# Fitting a minibinder to an N-acetyltransferase domain

The surface this binder covers has three main parts: an exposed strand edge flanked by polar loops, a neighbouring group of helices, and a stretch near the C-terminus. It belongs to an N-acetyltransferase domain-containing protein from Bacillaceae. The binder is a 94-residue miniprotein that meets it with a short strand and three helices.

Target sequence: MLNIVPASNYDATTVETFFGDHWTSQTNRHELLTHGRFIEINGDRKGFYAIVPKEKGIGQLRTLYFTEQLQASLLLSLIDWIKDEAAENGYQQLMVFSHRLSTDTLFETWGFEKITGKPPISVDKPSEEGEWWMTSVTSSTNVDKTP

Starting binder sequence: SGFFWSADEPELSPEAEALIREVHDLHLRPRRAIDERLDEFEAAETYEEVRRLIVEVILEVEGRDATPEDALHIRTLRRMARERIRERRRAAAQ

Predicted complex (target, then binder):
Amino acid sequence: MLNIVPASNYDATTVETFFGDHWTSQTNRHELLTHGRFIEINGDRKGFYAIVPKEKGIGQLRTLYFTEQLQASLLLSLIDWIKDEAAENGYQQLMVFSHRLSTDTLFETWGFEKITGKPPISVDKPSEEGEWWMTSVTSSTNVDKTP
Amino acid sequence: SGFFWSADEPELSPEAEALIREVHDLHLRPRRAIDERLDEFEAAETYEEVRRLIVEVILEVEGRDATPEDALHIRTLRRMARERIRERRRAAAQ
Repeated sequence: MLNIVPASNYDATTVETFFGDHWTSQTNRHELLTHGRFIEINGDRKGFYAIVPKEKGIGQLRTLYFTEQLQASLLLSLIDWIKDEAAENGYQQLMVFSHRLSTDTLFETWGFEKITGKPPISVDKPSEEGEWWMTSVTSSTNVDKTP
Repeated sequence: SGFFWSADEPELSPEAEALIREVHDLHLRPRRAIDERLDEFEAAETYEEVRRLIVEVILEVEGRDATPEDALHIRTLRRMARERIRERRRAAAQ
């Protein structure tokens, strides 16, 4: 059974322990503590993602982390769940920052489009190289009636 | 080990790079398998019929049986099949 639980339900040390050696390389760690979400599989805390609220109904998906080996089918499919949760929480769009061709490929596969030019909101780039990507999120209530 | 991606981290492990390539391949291959079965998907009257077709797609593409842990993947493939049906209907209406 897959479940998503706000990280703010736990002490900061729970999040820090989960990240392990990755924790010290993260900036703005309070965002991870405040806006992070654990992904639980069969009651076990296996993953983590964070969507940080920005202006105009935009959220930044800034991380995805699984501590154990992950099947490609789960990584491919998890973004649909994350998008659904974001829409239910009132977001209209998600942004991601891509440093490299591999993450370009991942985000394109996930349905994001590269922003060419000025982003719709004022956001600092994590680095001078790389680009923002964006997708709209919508409620799944617009599903047609086929099975 | 696992998978770690962060906006703060320009580098990815070789394992994460490999997984991303596998995800890309897995995205492209099911579409073809769905298209081959699109008449069956469109004719299906129940969720169980649709689910059975999706299990066949997983077997063809990945060479393995679906398990209960594939629930999200099945949902994604169902959405893909529904989108492909809608696209075909739009094309036929023109």

All structures and outcomes described here come from model predictions, and none from experiment.

The binder's strand pairs with the backbone of target Leu64 and Phe66. Its first helix lies across target Ala72, Leu75, Leu76 and Leu106, while its third runs past target Ser77, Trp81 and Asp84. Each variant makes one swap in the working design, meaning the best binder so far, and is compared with it.

## The third helix and the target's helical face

Thr76→Tyr yields a binder predicted to grip the target more firmly than the starting design. The threonine rests against target Ser77 and hydrogen-bonds to target Asp80. Tyrosine gives up that bond, keeps Ser77 and reaches target Leu76, which loses its contact with binder Leu26. A broad ring covering this partly nonpolar patch seems to be worth more than the small polar contact. Tyr76 is carried forward.

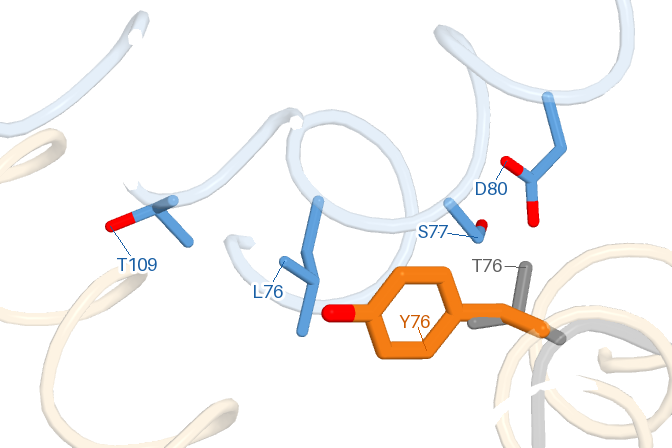
Binder Thr76→Tyr, with the old side chain in gray, the new one in orange, and target Leu76, Ser77, Asp80 and Thr109 in blue. These views use one predicted model apiece and draw its polar contacts as dashes; some don't hold up in repeat predictions, and the text doesn't count them.

Predicted binding after Arg79→Phe is worse than that of the working design. The arginine lies against target Asp80 and forms a salt bridge with target Asp84, whereas phenylalanine only grazes Asp80. Binder Arg75 gains a hydrogen bond to target Ser140, but binder Leu72 loses target Leu78. An uncharged ring is probably a poor partner for this acidic patch, and Arg79 stays.

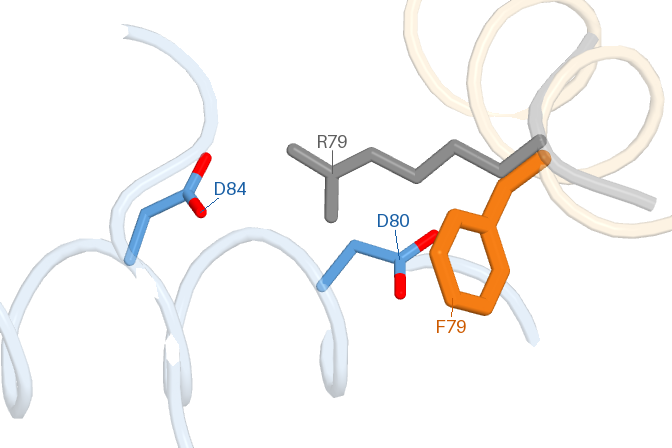
Binder Arg79→Phe beside target Asp80 and Asp84.

## The strand edge and its adjoining loop

For Asp8→Thr, the computed outcome is negative for binding. In the loop after the binder's strand, the aspartate forms a salt bridge with target Arg62 and hydrogen-bonds to both the side chain and backbone of target Thr27. Threonine only brushes these residues, and the backbone hydrogen bond from binder Trp5 to target Thr63 also disappears. The carboxylate appears to anchor the loop in a way a neutral hydroxyl cannot. Asp8 is retained.

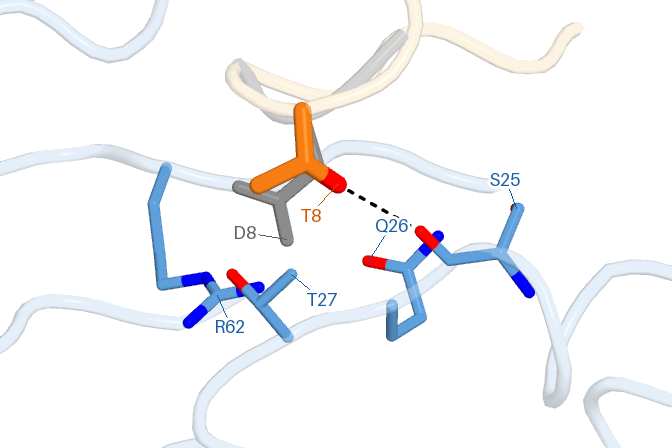
Binder Asp8→Thr among target Ser25, Gln26, Thr27 and Arg62.

Phe4→Asp gives a binder expected to hold the target far less firmly. From the binder's strand, the phenylalanine nestles among target Phe19, His22 and Tyr65. Aspartate keeps the latter two and hydrogen-bonds to target Gln26, but loses Phe19. Its neighbours also change partners: despite some new contacts, binder Phe3 loses its packing against target Leu64 and Leu75, and binder Trp5 loses target Leu61. A likely explanation is that a charge is costly to bury in this aromatic site and unsettles the strand. Phe4 stays.

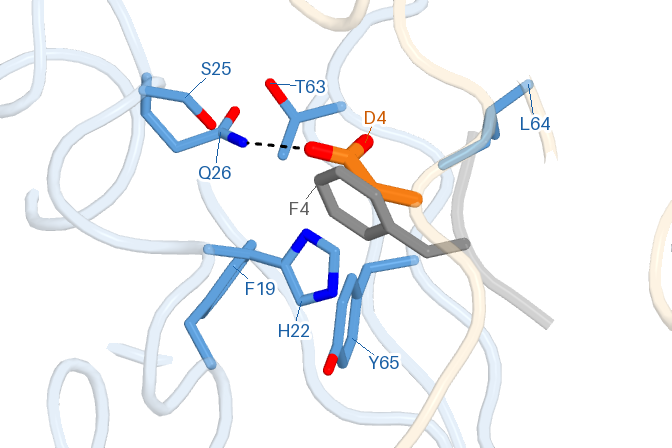
Binder Phe4→Asp with nearby target residues, including Phe19, His22, Gln26 and Tyr65.

## Along the third helix and the paired strand

Modelled binding after His73→Gln is worse than that of the working design. The histidine, on the third helix, sits against target Ser73. Glutamine makes only glancing contact with target Ser73 and Ser77, and binder Leu72 loses target Leu78. A flexible amide may cover this surface less well than a flat ring. The swap is dropped.

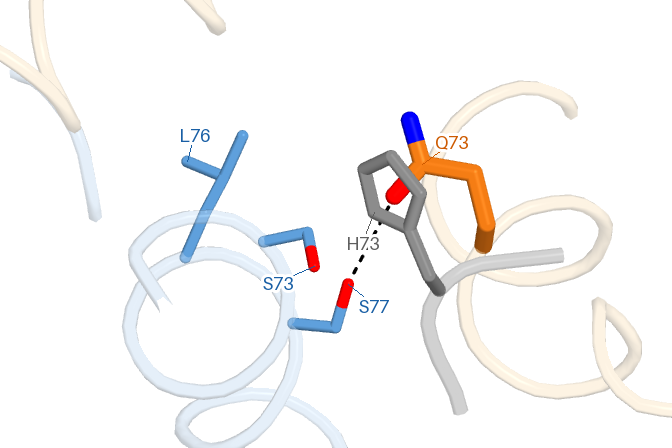
Binder His73→Gln facing target Ser73, Leu76 and Ser77.

The computed result of Arg82→Ile is flat for binding. This third-helix arginine pairs with target Asp144 in the starting model, but in the working design it merely skims target Thr146 and Pro147. Isoleucine settles against Thr146, binder Arg78 picks up target Asp144, and binder Ser1 gains a backbone hydrogen bond with target Gln69. The added contacts bring no clear benefit, so Arg82 remains.

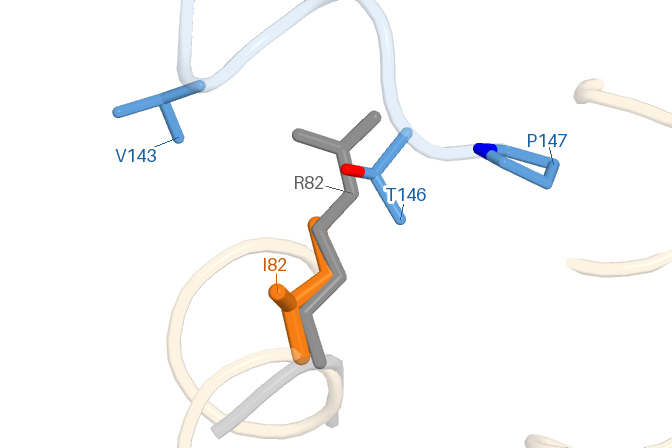
Binder Arg82→Ile near target Val143, Thr146 and Pro147.

Phe4→His yields a binder predicted to grip about as firmly as the working design. Histidine loses target Phe19 but still lies against target His22 and Tyr65, adding hydrogen bonds to His22 and the backbone of target Phe66. Since aspartate also loses Phe19, that loss alone is unlikely to explain its large penalty. The working design keeps Phe4.

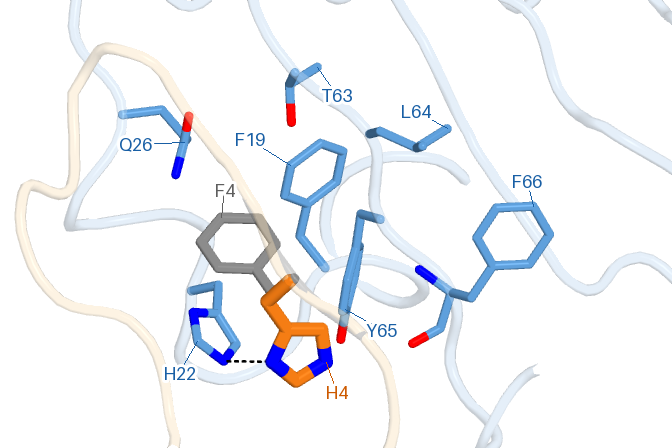
Binder Phe4→His with surrounding target residues, including Phe19, His22, Tyr65 and Phe66.

After His73→Phe, predicted binding is better than that of the working design. Where histidine rests on target Ser73 alone, phenylalanine spans target Ser73 and Ser77, and binder Leu26 regains target Leu76. Together with the glutamine variant, this suggests that the small serines leave a shallow surface well suited to a nonpolar ring. Phe73 joins Tyr76 in the working design.

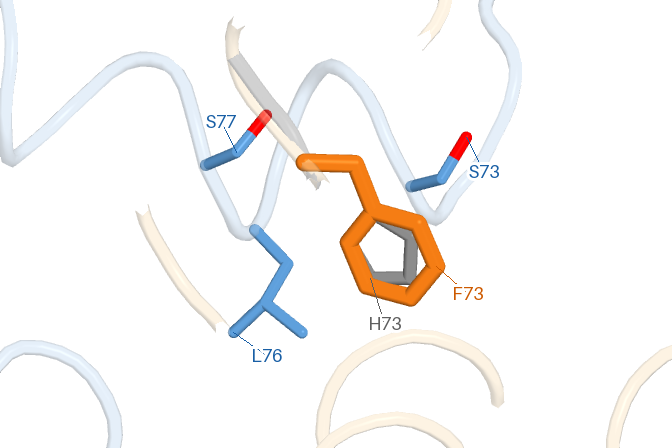
Binder His73→Phe facing target Ser73, Leu76 and Ser77.

Against this updated design, Phe4→Gln is computed to be neutral for binding. Like histidine, glutamine gives up target Phe19, stays against target His22 and Tyr65, and hydrogen-bonds to His22. A ring therefore seems optional at this strand position, and aspartate's difficulty more plausibly comes from its charge or short reach. Phe4 is again retained.

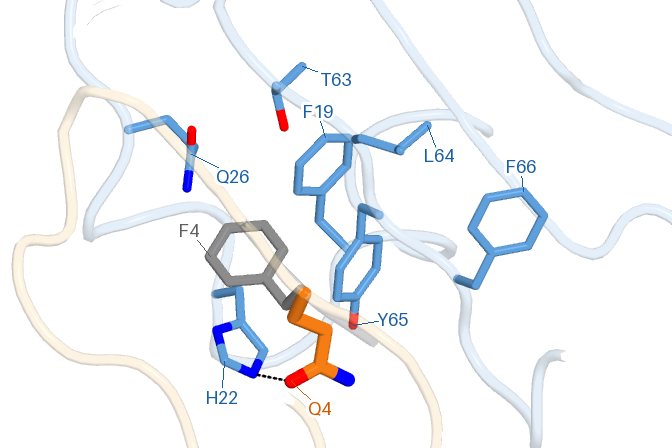
Binder Phe4→Gln amid target residues including Phe19, His22, Gln26 and Tyr65.

## The rim of the interface

Arg82→Ile, now made with Phe73 in place, gives a binder expected to hold on about as firmly as the working design. Here the arginine does form a salt bridge with target Asp144, while isoleucine only brushes target Val143. That bridge appears to contribute little, perhaps because water competes well for charges near the target's terminus. The swap is not adopted.

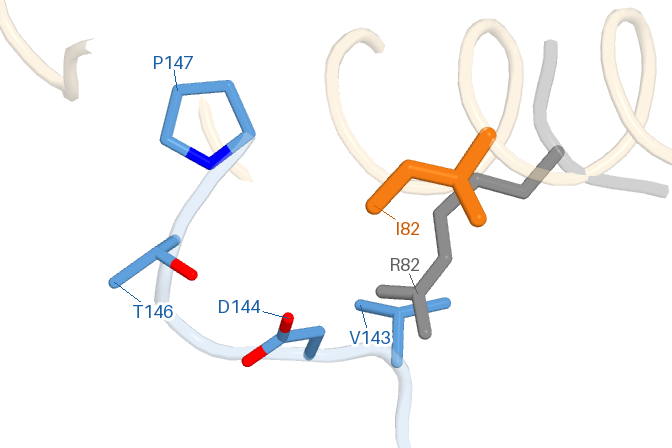
Binder Arg82→Ile alongside target Val143, Asp144, Thr146 and Pro147.

Modelled binding after Arg64→Glu falls below that of the working design. The arginine, in a binder loop, scarcely reaches target Ser73, and glutamate has no lasting contact with the target. The direct contacts do not explain the loss, although reversing a charge could affect the binder's fold or its longer-range electrostatics. Arg64 stays.

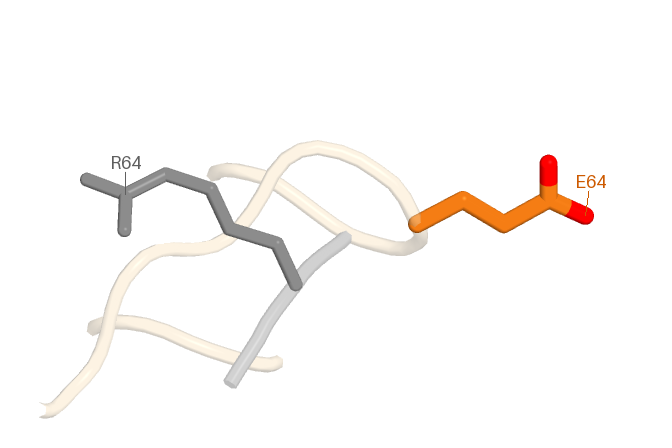
Binder Arg64→Glu, with the old binder laid onto the new pose and no target residue close enough to draw.

For Glu9→Gln, the computed effect on binding is flat. The glutamate, in the loop after the strand, hydrogen-bonds to target Ser25, and glutamine bonds to both target Ser25 and Gln26. These neutral partners seem to accept an acid or an amide, in contrast to the charge pairing at neighbouring binder Asp8. Glu9 remains.

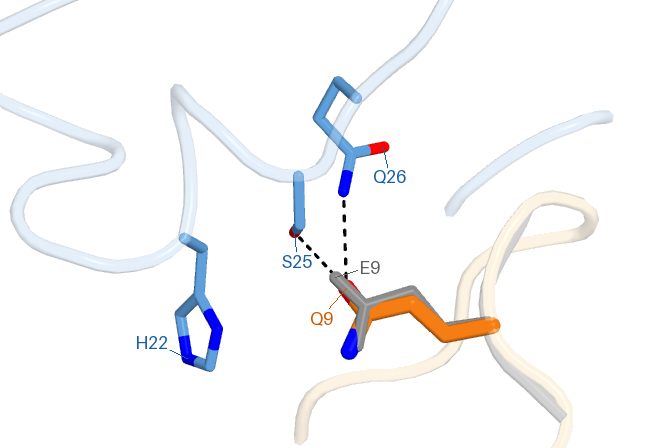
Binder Glu9→Gln next to target His22, Ser25 and Gln26.

Arg78→His yields a binder whose predicted grip is essentially unchanged. The third-helix arginine leans on target Pro147, the last residue of that chain, and histidine keeps only a faint contact there. As with binder position 82, contact with the target's tail appears to matter little. Arg78 is kept.

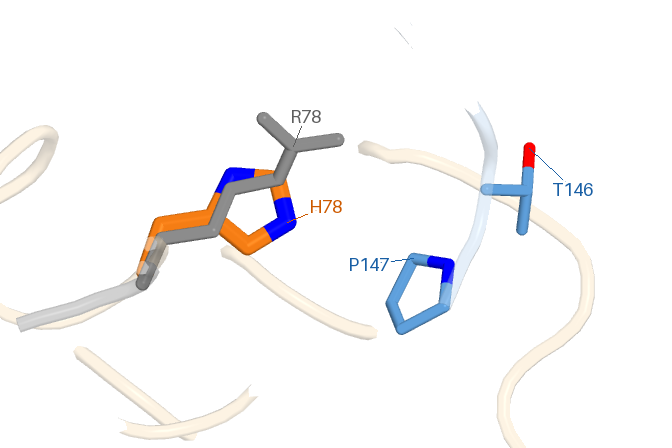
Binder Arg78→His by target Thr146 and Pro147.

## The first helix and the binder's N-terminus

Predicted binding after Pro30→Leu is better than that of the working design. The proline, in the first helix, makes no persistent target contact, and leucine just reaches target Leu76. Elsewhere, binder Leu72 gains target Ser77, binder Arg78 hydrogen-bonds to the backbone of target Pro147, and the contact between binder Arg79 and target Asp80 becomes a salt bridge. Proline lacks the backbone NH that helical hydrogen bonding uses, so the gain may owe more to a steadier helix than to leucine's light contact. Leu30 is carried forward.

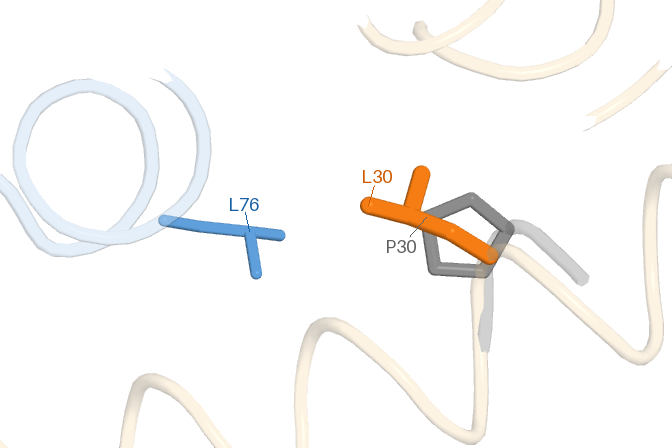
Binder Pro30→Leu near target Leu76.

Gly2→Ser is computed to leave binding about where it is. Just ahead of the binder's strand, the glycine skims target residues Phe66 through Gln69, while serine rests more definitely on target Thr67. That contact is presumably too small to matter, and Gly2 stays.

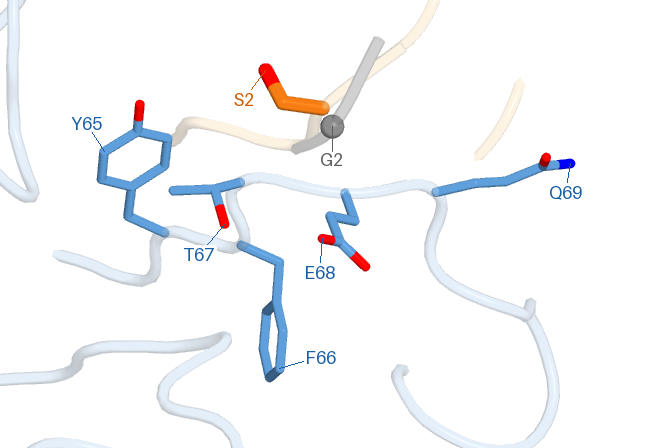
Binder Gly2→Ser along target Tyr65, Phe66, Thr67, Glu68 and Gln69.

His27→Asp gives a binder predicted to grip about as firmly as the working design. Both side chains reach from the first helix to target Leu76 and Thr109. Binder Phe73 regains target Ser77, a contact that comes and goes between models, while binder Arg78 loses its packing against target Pro147 and binder Arg79 its salt bridge to target Asp84. This site evidently tolerates aspartate better than binder position 4 does. His27 is retained.

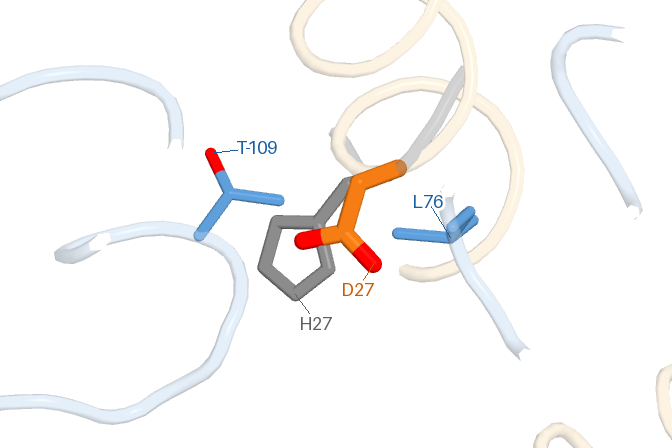
Binder His27→Asp beside target Leu76 and Thr109.

## The interface as a whole

The best design overall combines Thr76→Tyr, His73→Phe and Pro30→Leu. It is predicted to bind far better than the starting design, and its interface is modelled with confidence.

Final binder sequence: SGFFWSADEPELSPEAEALIREVHDLHLRLRRAIDERLDEFEAAETYEEVRRLIVEVILEVEGRDATPEDALFIRYLRRMARERIRERRRAAAQ

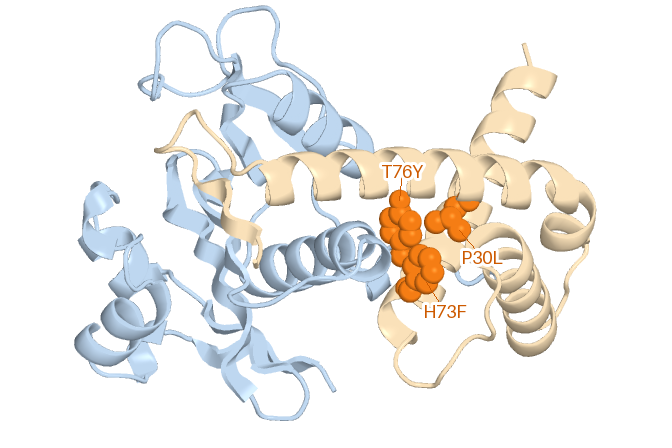
The final complex, with the target in pale blue, the binder in pale orange and the side chains that differ from the start as orange spheres.

The predictions favor a binder that pairs with the target's strand edge and covers the adjacent helices with largely nonpolar side chains. Binder Phe3, Trp5, Leu19, Ile20 and Val23 supply much of that modelled packing, though no variant tests them. Aromatic rings are favored at binder positions 73 and 76, over target Ser73, Leu76 and Ser77, and leucine is favored over proline at binder position 30.

They also favor matching the target's charged patches, with binder Asp8 facing target Arg62 and Thr27, and binder Arg79 facing target Asp80 and Asp84. Binder position 4 accepts phenylalanine, histidine or glutamine, while positions 2, 9, 27, 78 and 82 tolerate the swaps tried. The choices they disfavor in the binder are threonine at position 8, glutamate at 64, glutamine at 73, phenylalanine at 79 and, most strongly, aspartate at 4.